# A minibinder for an Alteribacillus aspartyl protease

The target is an aspartyl protease from Alteribacillus, or possibly one domain of it.

Target sequence: MDLTVQNGLLTTTMTIFFQNKSLTVDEIIIDTGSTHTMISADVVSDIDITYQNNDPIYEAYGIGGSAYFFTKTMDEIHIGSYVWTHHPIDIGTLPPRHNGLIGLDLLMKQPLMIDFQKQILHSSMKNTSM

Starting binder, 65 residues: SPERYERWTVKYKNKKGEDKTATLIIYLDENGDAYDVELIAEDEEDEDIIEKILAFLRLYFRKRR

The site on the target comprises a loop from Thr50 to Pro56, strand residues including Ile57, Tyr68 and Phe70, and a helix bearing Ala41 and Asp42. The binder's first strand runs beside the loop, with Thr9 and Lys11 forming backbone hydrogen bonds to target Asn54 and Ile57. The binder's helix lies across the neighbouring aromatic surface.

All structures and binding effects described here are computed predictions, not experimental measurements. Each variant is made from, and compared with, the best design so far, called the template.

## 1. K11R/F56L/L57E/Y60A

The variant K11R/F56L/L57E/Y60A ranks worse than the starting design and cannot be placed reliably on the target. In the template, Phe56 lies against target Tyr68 and Phe70, Leu57 against target Tyr51, and Tyr60 against target Ala41, Thr50 and Phe70. Removing both binder rings and adding a charge probably spoils this nonpolar face, although the individual effects cannot be separated.

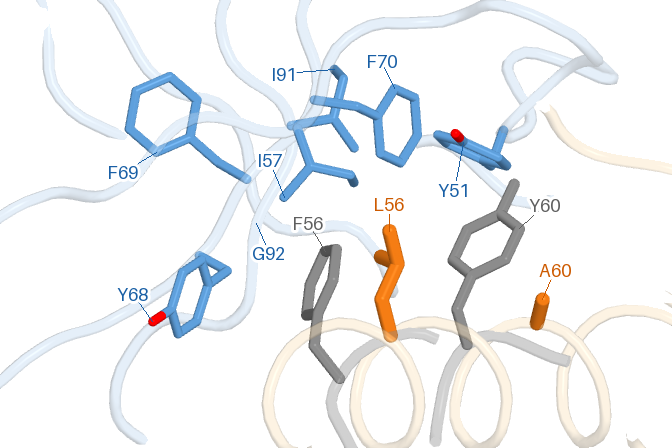
F56L and Y60A, overlaid on the template's pose near target Tyr51, Tyr68 and Phe70, with old side chains gray, new ones orange and target residues blue. Only one of the repeated predictions is pictured each time, with dashes for its possible hydrogen bonds; the text follows the consensus of the predictions, so the two can differ.

## 2. L24E

L24E gives a poorer predicted binder, with an uncertain bound position. Leu24, on the binder's second strand, makes no lasting contact with the target, so direct contacts do not explain the loss. A charge here may disturb the binder's own fold.

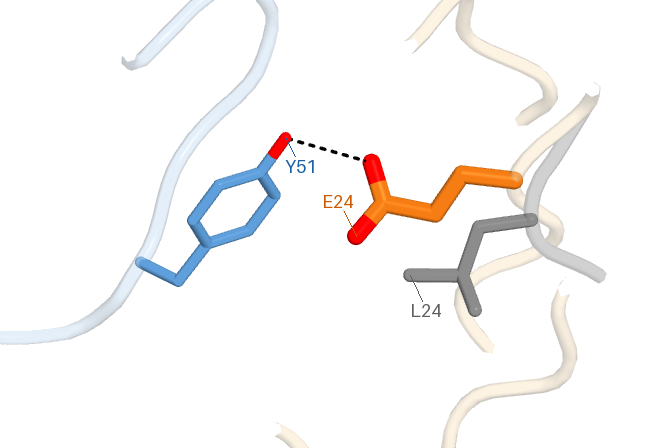
L24E, with target Tyr51.

## 3. W8L

With W8L the design ranks worse. Trp8, on the binder's first strand, spreads its indole over target Tyr51, Gln52 and Asn53, whereas the leucine variant has no well-defined binding mode. Leucine is hydrophobic too, but presumably lacks the broad, flat surface that suits this loop.

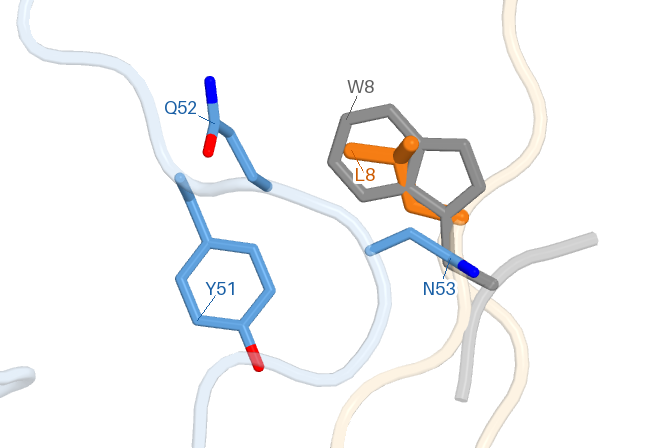
W8L, beside target Tyr51, Gln52 and Asn53.

## 4. W8H/Y12F/K52E/Y60F

The combination W8H/Y12F/K52E/Y60F is a poorer predicted binder and yields no dependable complex. It shrinks the binder's ring at position 8, reverses the charge next to target Tyr68, and removes hydroxyls from binder Tyr60 and Tyr12, the latter only grazing target Ile57. This variant alone cannot show which change is responsible.

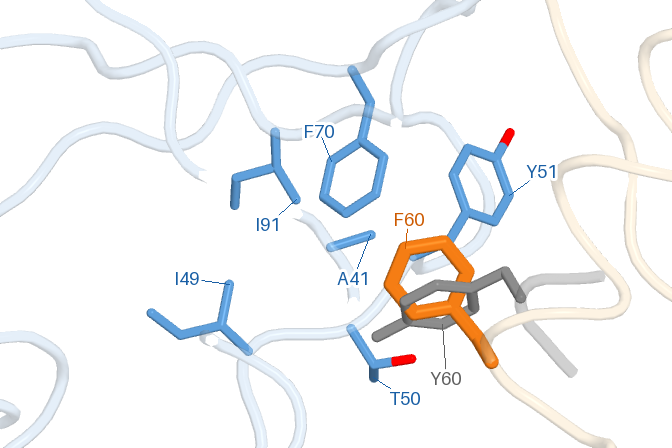
Y60F, among target Ala41, Thr50, Tyr51, Phe70 and Ile91.

## 5. Y60W

Y60W ranks better and becomes the template. On the binder's helix, tryptophan keeps the tyrosine's contacts with target Ala41, Thr50 and Phe70 and also reaches target Tyr51 and Ile91. Nearby, binder Leu57 gains contact with target Ile57. Fuller packing in this largely nonpolar pocket is a likely reason, and losing the tyrosine hydroxyl may also help.

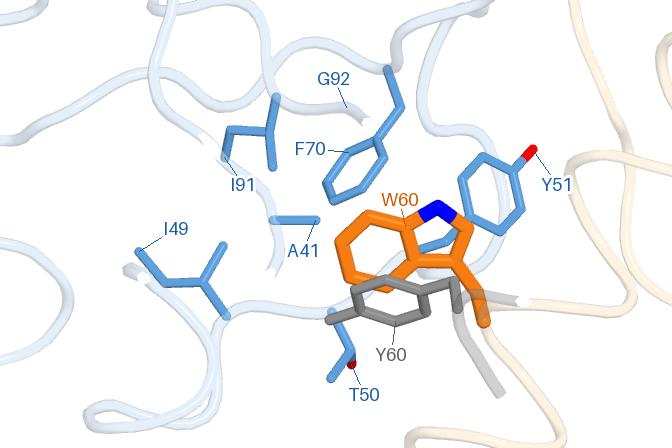
Y60W, among target Ala41, Thr50, Tyr51, Phe70 and Ile91.

## 6. R64K

R64K leaves the ranking about the same and is not kept. Arg64, in the binder's tail, only brushes target Thr50, and lysine makes no persistent contact. The charge is conserved and little is given up.

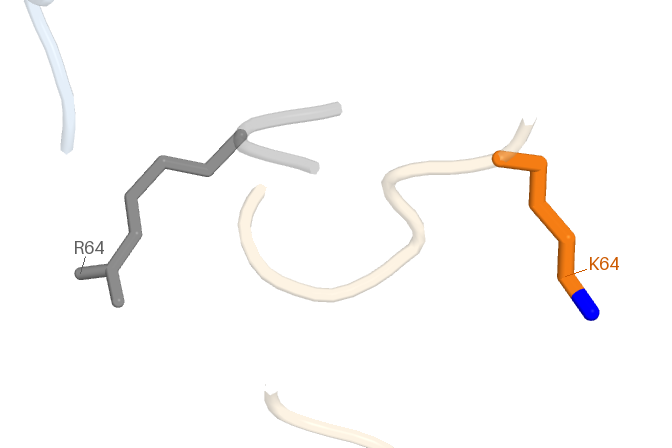
R64K, with the template overlaid on the variant's pose and no target residue near enough to draw.

## 7. R7N/K11W/F56I/W60T

R7N/K11W/F56I/W60T ranks worse, and its placement is uncertain. Binder Phe56 and Trp60 both meet target Phe70 and cover the surface around it. Isoleucine and threonine are smaller, and their β-branching suits a helix less well. Lost packing is a plausible cause, though the strand changes beside target Asn53 and Asn54 may contribute.

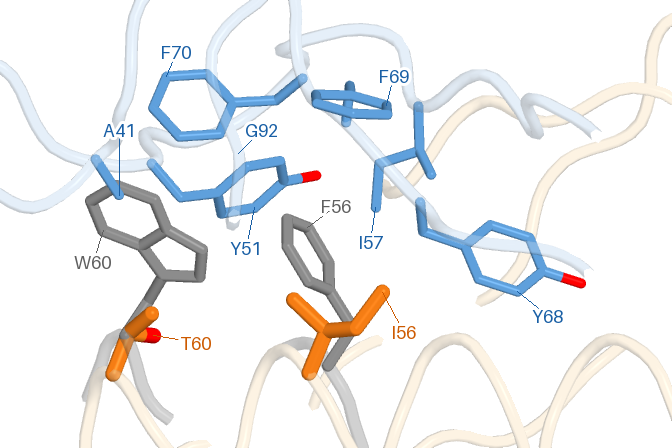
F56I and W60T, overlaid on the template's pose near target Ala41, Tyr51, Tyr68 and Phe70.

## 8. W8H

On its own, W8H makes a far poorer predicted binder. The template's packing against target Tyr51, Gln52 and Asn53 gives way to a complex that cannot be modelled with confidence. Histidine is aromatic, but smaller and more polar than tryptophan. Together with W8L, this suggests that position 8 needs the size of the indole as well as its nonpolar character.

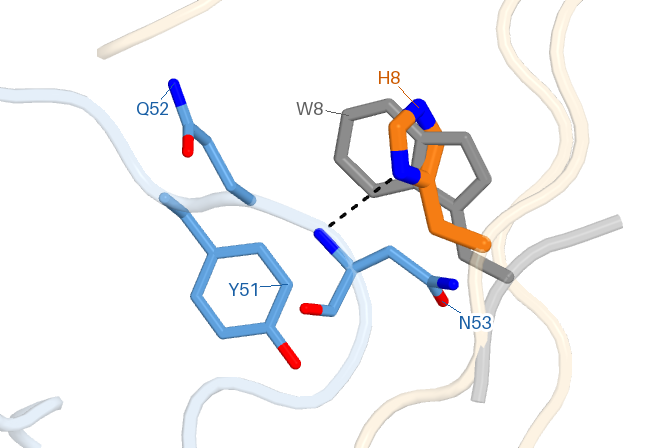
W8H, beside target Tyr51, Gln52 and Asn53.

## 9. R7H

The R7H variant ranks about level with the template, which is retained. Binder Arg7 makes only glancing contact with target Asn53, and histidine finds no steady partner. Side chains alternate direction along a strand, which may explain such tolerance immediately beside Trp8.

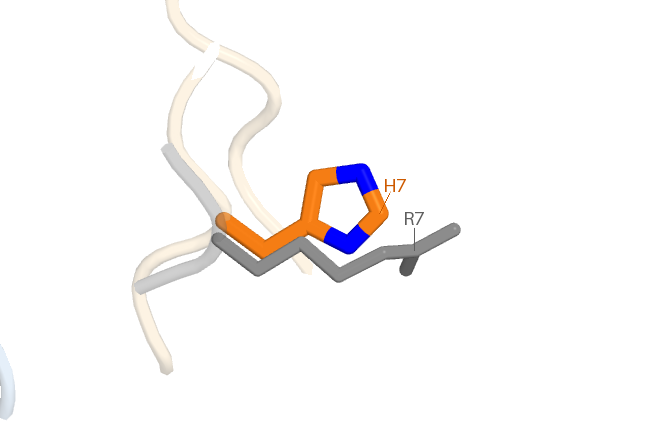
R7H, with no target residue near enough to draw.

## 10. R7K/K52L/F56M/W60R

A poorer predicted binder results from R7K/K52L/F56M/W60R, with no reliable bound arrangement. Binder Lys52 and Phe56, which both rest on target Tyr68, are replaced, and arginine succeeds the ring that meets target Phe70 and Ile91. A charge in that pocket is probably costly, but it is not tested alone.

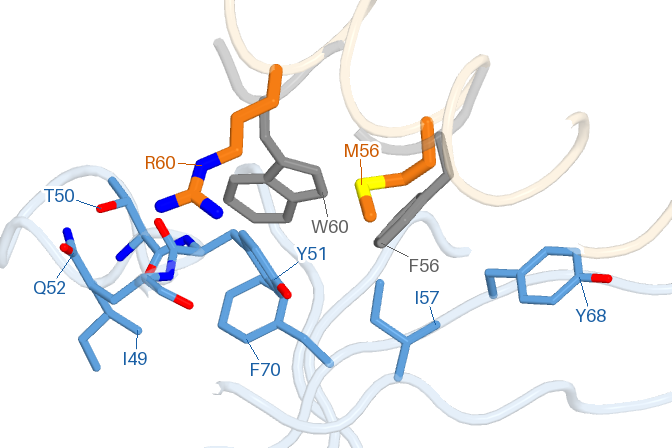
F56M and W60R, overlaid on the template's pose near target Tyr51, Ile57, Tyr68 and Phe70.

## 11. K11R

K11R makes no appreciable difference to the ranking and is not carried forward. Like lysine, arginine lies against target Asn54 and Pro56 and keeps the backbone hydrogen bond to target Ile57. It adds a hydrogen bond to the Asn54 backbone, which may gain little because water competes for the same groups.

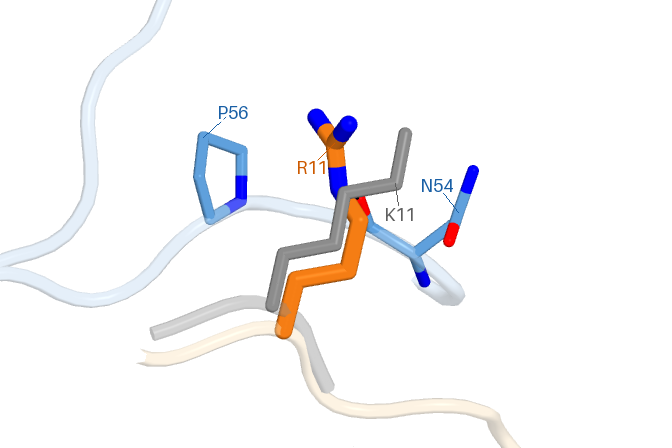
K11R, beside target Asn54 and Pro56.

## 12. K11P

K11P is a far better predicted binder and becomes the template, with Trp60 retained. Proline meets target Asn54 and Pro56 as lysine does. The backbone hydrogen bond to target Ile57 also survives: proline has no amide hydrogen, but its carbonyl can still accept one. Elsewhere, binder Trp60 gains contact with target Val44, while binder Leu57 loses target Ile57.

These small shifts hardly account for so large a gain. Proline restricts backbone rotation, and may hold the strand in a shape ready for pairing.

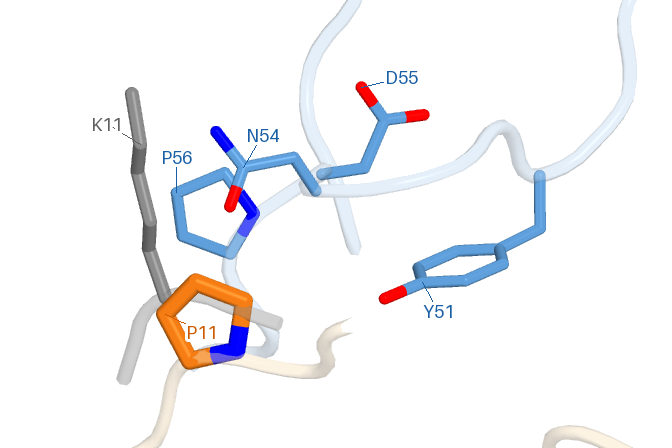
K11P, beside target Tyr51, Asn54, Asp55 and Pro56.

## 13. P11M/K52E/I53A/L59H

P11M/K52E/I53A/L59H ranks far worse and has no clear binding mode. It removes the proline and truncates binder Ile53, which sits against target Ile57 and Tyr68. Both could matter, but they cannot be disentangled from the charge reversal at position 52 or the replacement of Leu59, which just reaches target Thr93.

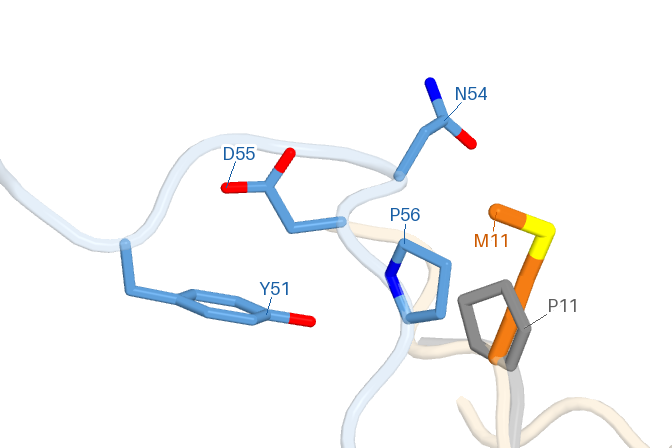
P11M, beside target Tyr51, Asn54, Asp55 and Pro56.

## 14. K15R

With K15R the ranking is essentially unchanged, and the template stays. Neither side chain engages the target steadily from this binder loop, so exchanging one positive residue for another is expected to matter little.

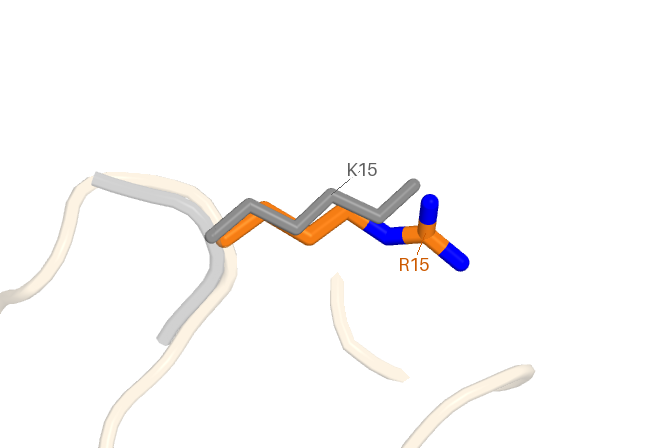
K15R, with no target residue near enough to draw.

## 15. R64K

R64K, now on the proline-containing template, again ranks about the same and is set aside. Here the binder's arginine skims target Ser45, and lysine holds no regular contact. The position appears peripheral in both backgrounds.

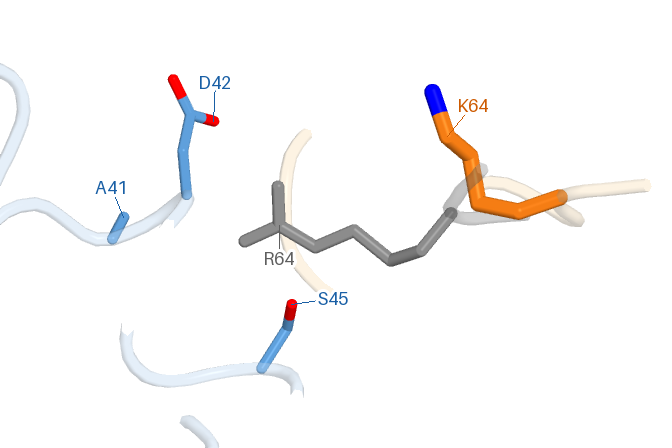
R64K, near target Ala41, Asp42 and Ser45.

## 16. A41P/K52E/W60F/R64K

The variant A41P/K52E/W60F/R64K ranks better, and all four changes enter the template. Binder Glu52 keeps the packing against target Tyr68 and adds a hydrogen bond to it, although it lies near the like charge of target Glu59. Phe60 retains the tryptophan's contacts with target Ala41, Thr50, Tyr51, Phe70 and Ile91, losing only Val44. Pro41, on the binder's third strand, has no steady target contact, like the alanine before it, and position 64 remains marginal.

The new hydrogen bond may help, but no change can be credited alone. Glu52 and Phe60 also occur in variant 4, where the accompanying W8H may have masked any benefit.

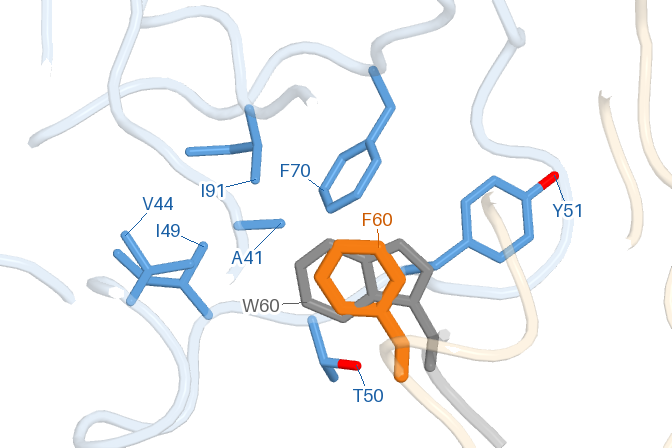
W60F, among target Ala41, Val44, Thr50, Tyr51, Phe70 and Ile91.

## 17. D46S

D46S ranks on a par with the template and is not adopted. Neither residue at this binder loop position makes sustained contact with the target. Binder Ile49 loses its packing against target Tyr68, which suggests that this contact contributes little.

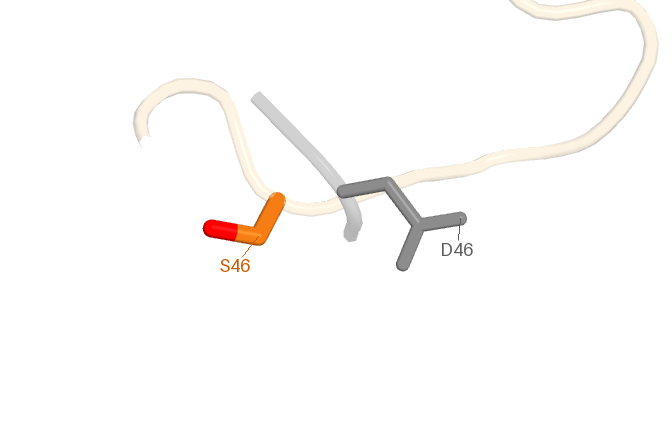
D46S, with no target residue near enough to draw.

## 18. P11V/K15F/I53V/R62K

P11V/K15F/I53V/R62K is a far poorer predicted binder. Val11 keeps the backbone hydrogen bond to target Ile57 but loses the proline's packing against target Asn54 and Pro56. Val53 still meets target Ile57 and Tyr68, though binder Ile49 leaves Tyr68. At the margins, Phe15 grazes target Tyr61, and Lys62 gives up a faint contact with target Asp42. Given the effect of K11P alone, losing proline is the likeliest cause, but the other changes may share in it.

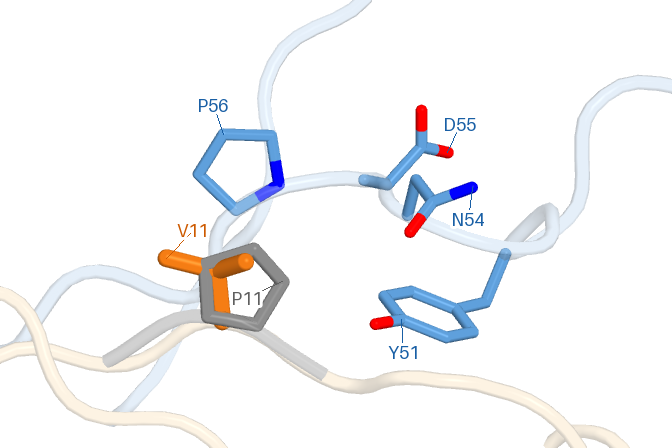
P11V, beside target Tyr51, Asn54, Asp55 and Pro56.

## 19. V10L/P11I/F56Y/L57V

With V10L/P11I/F56Y/L57V the design ranks far worse, and no trustworthy complex emerges. Proline is again removed, and binder Val10 and Leu57, both against target Tyr51, change size. Tyrosine adds a hydroxyl to the ring lying against target Ile57, Tyr68, Phe69, Phe70 and Gly92. Any of these changes could upset the fit.

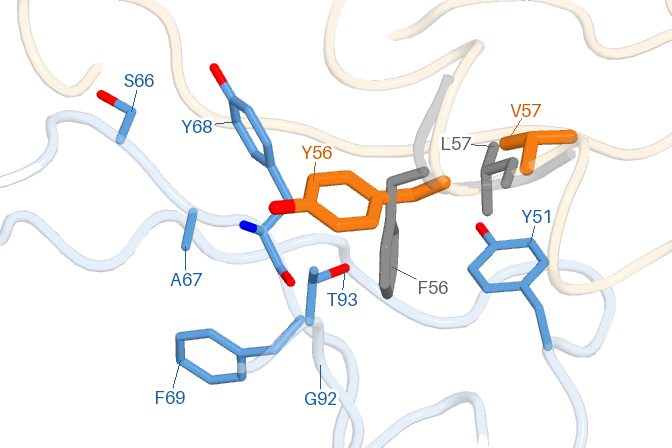
F56Y and L57V, overlaid on the template's pose near target Tyr51, Tyr68, Phe69 and Gly92.

## The final design and what the target favors

Variant 16 is the best design overall and a far better predicted binder than the start, from which it differs by K11P/A41P/K52E/Y60F/R64K. Its interface is modelled with confidence.

Final sequence: SPERYERWTVPYKNKKGEDKTATLIIYLDENGDAYDVELIPEDEEDEDIIEEILAFLRLFFRKKR

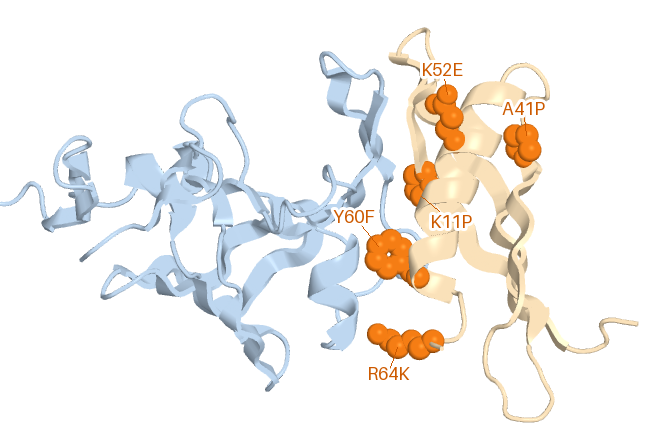
The final complex, with the target pale blue, the binder pale orange and side chains that differ from the start as orange spheres.

The predictions favor a binder strand that pairs with the target backbone at Asn54 and Ile57. On that strand they prefer tryptophan at position 8, covering target Tyr51 to Asn53, and proline at position 11, against target Asn54 and Pro56.

On the binder's helix they favor phenylalanine at 56 and a large nonpolar ring, tryptophan or phenylalanine, at 60, both meeting target Phe70. Binder Ile53 covers target Ile57 and Tyr68, while binder Val10, Leu57 and Phe61 gather around target Tyr51. Glutamate at 52 can hydrogen-bond to target Tyr68. Of these positions only 60 is changed alone, so the other preferences are less certain.

The predictions argue against smaller side chains at binder position 8 and glutamate at 24, and against combinations that remove Pro11 or put small or charged residues in place of the helix's contacting rings. Binder positions 7, 15, 46 and 64 tolerate the single changes tried, with little effect on predicted binding.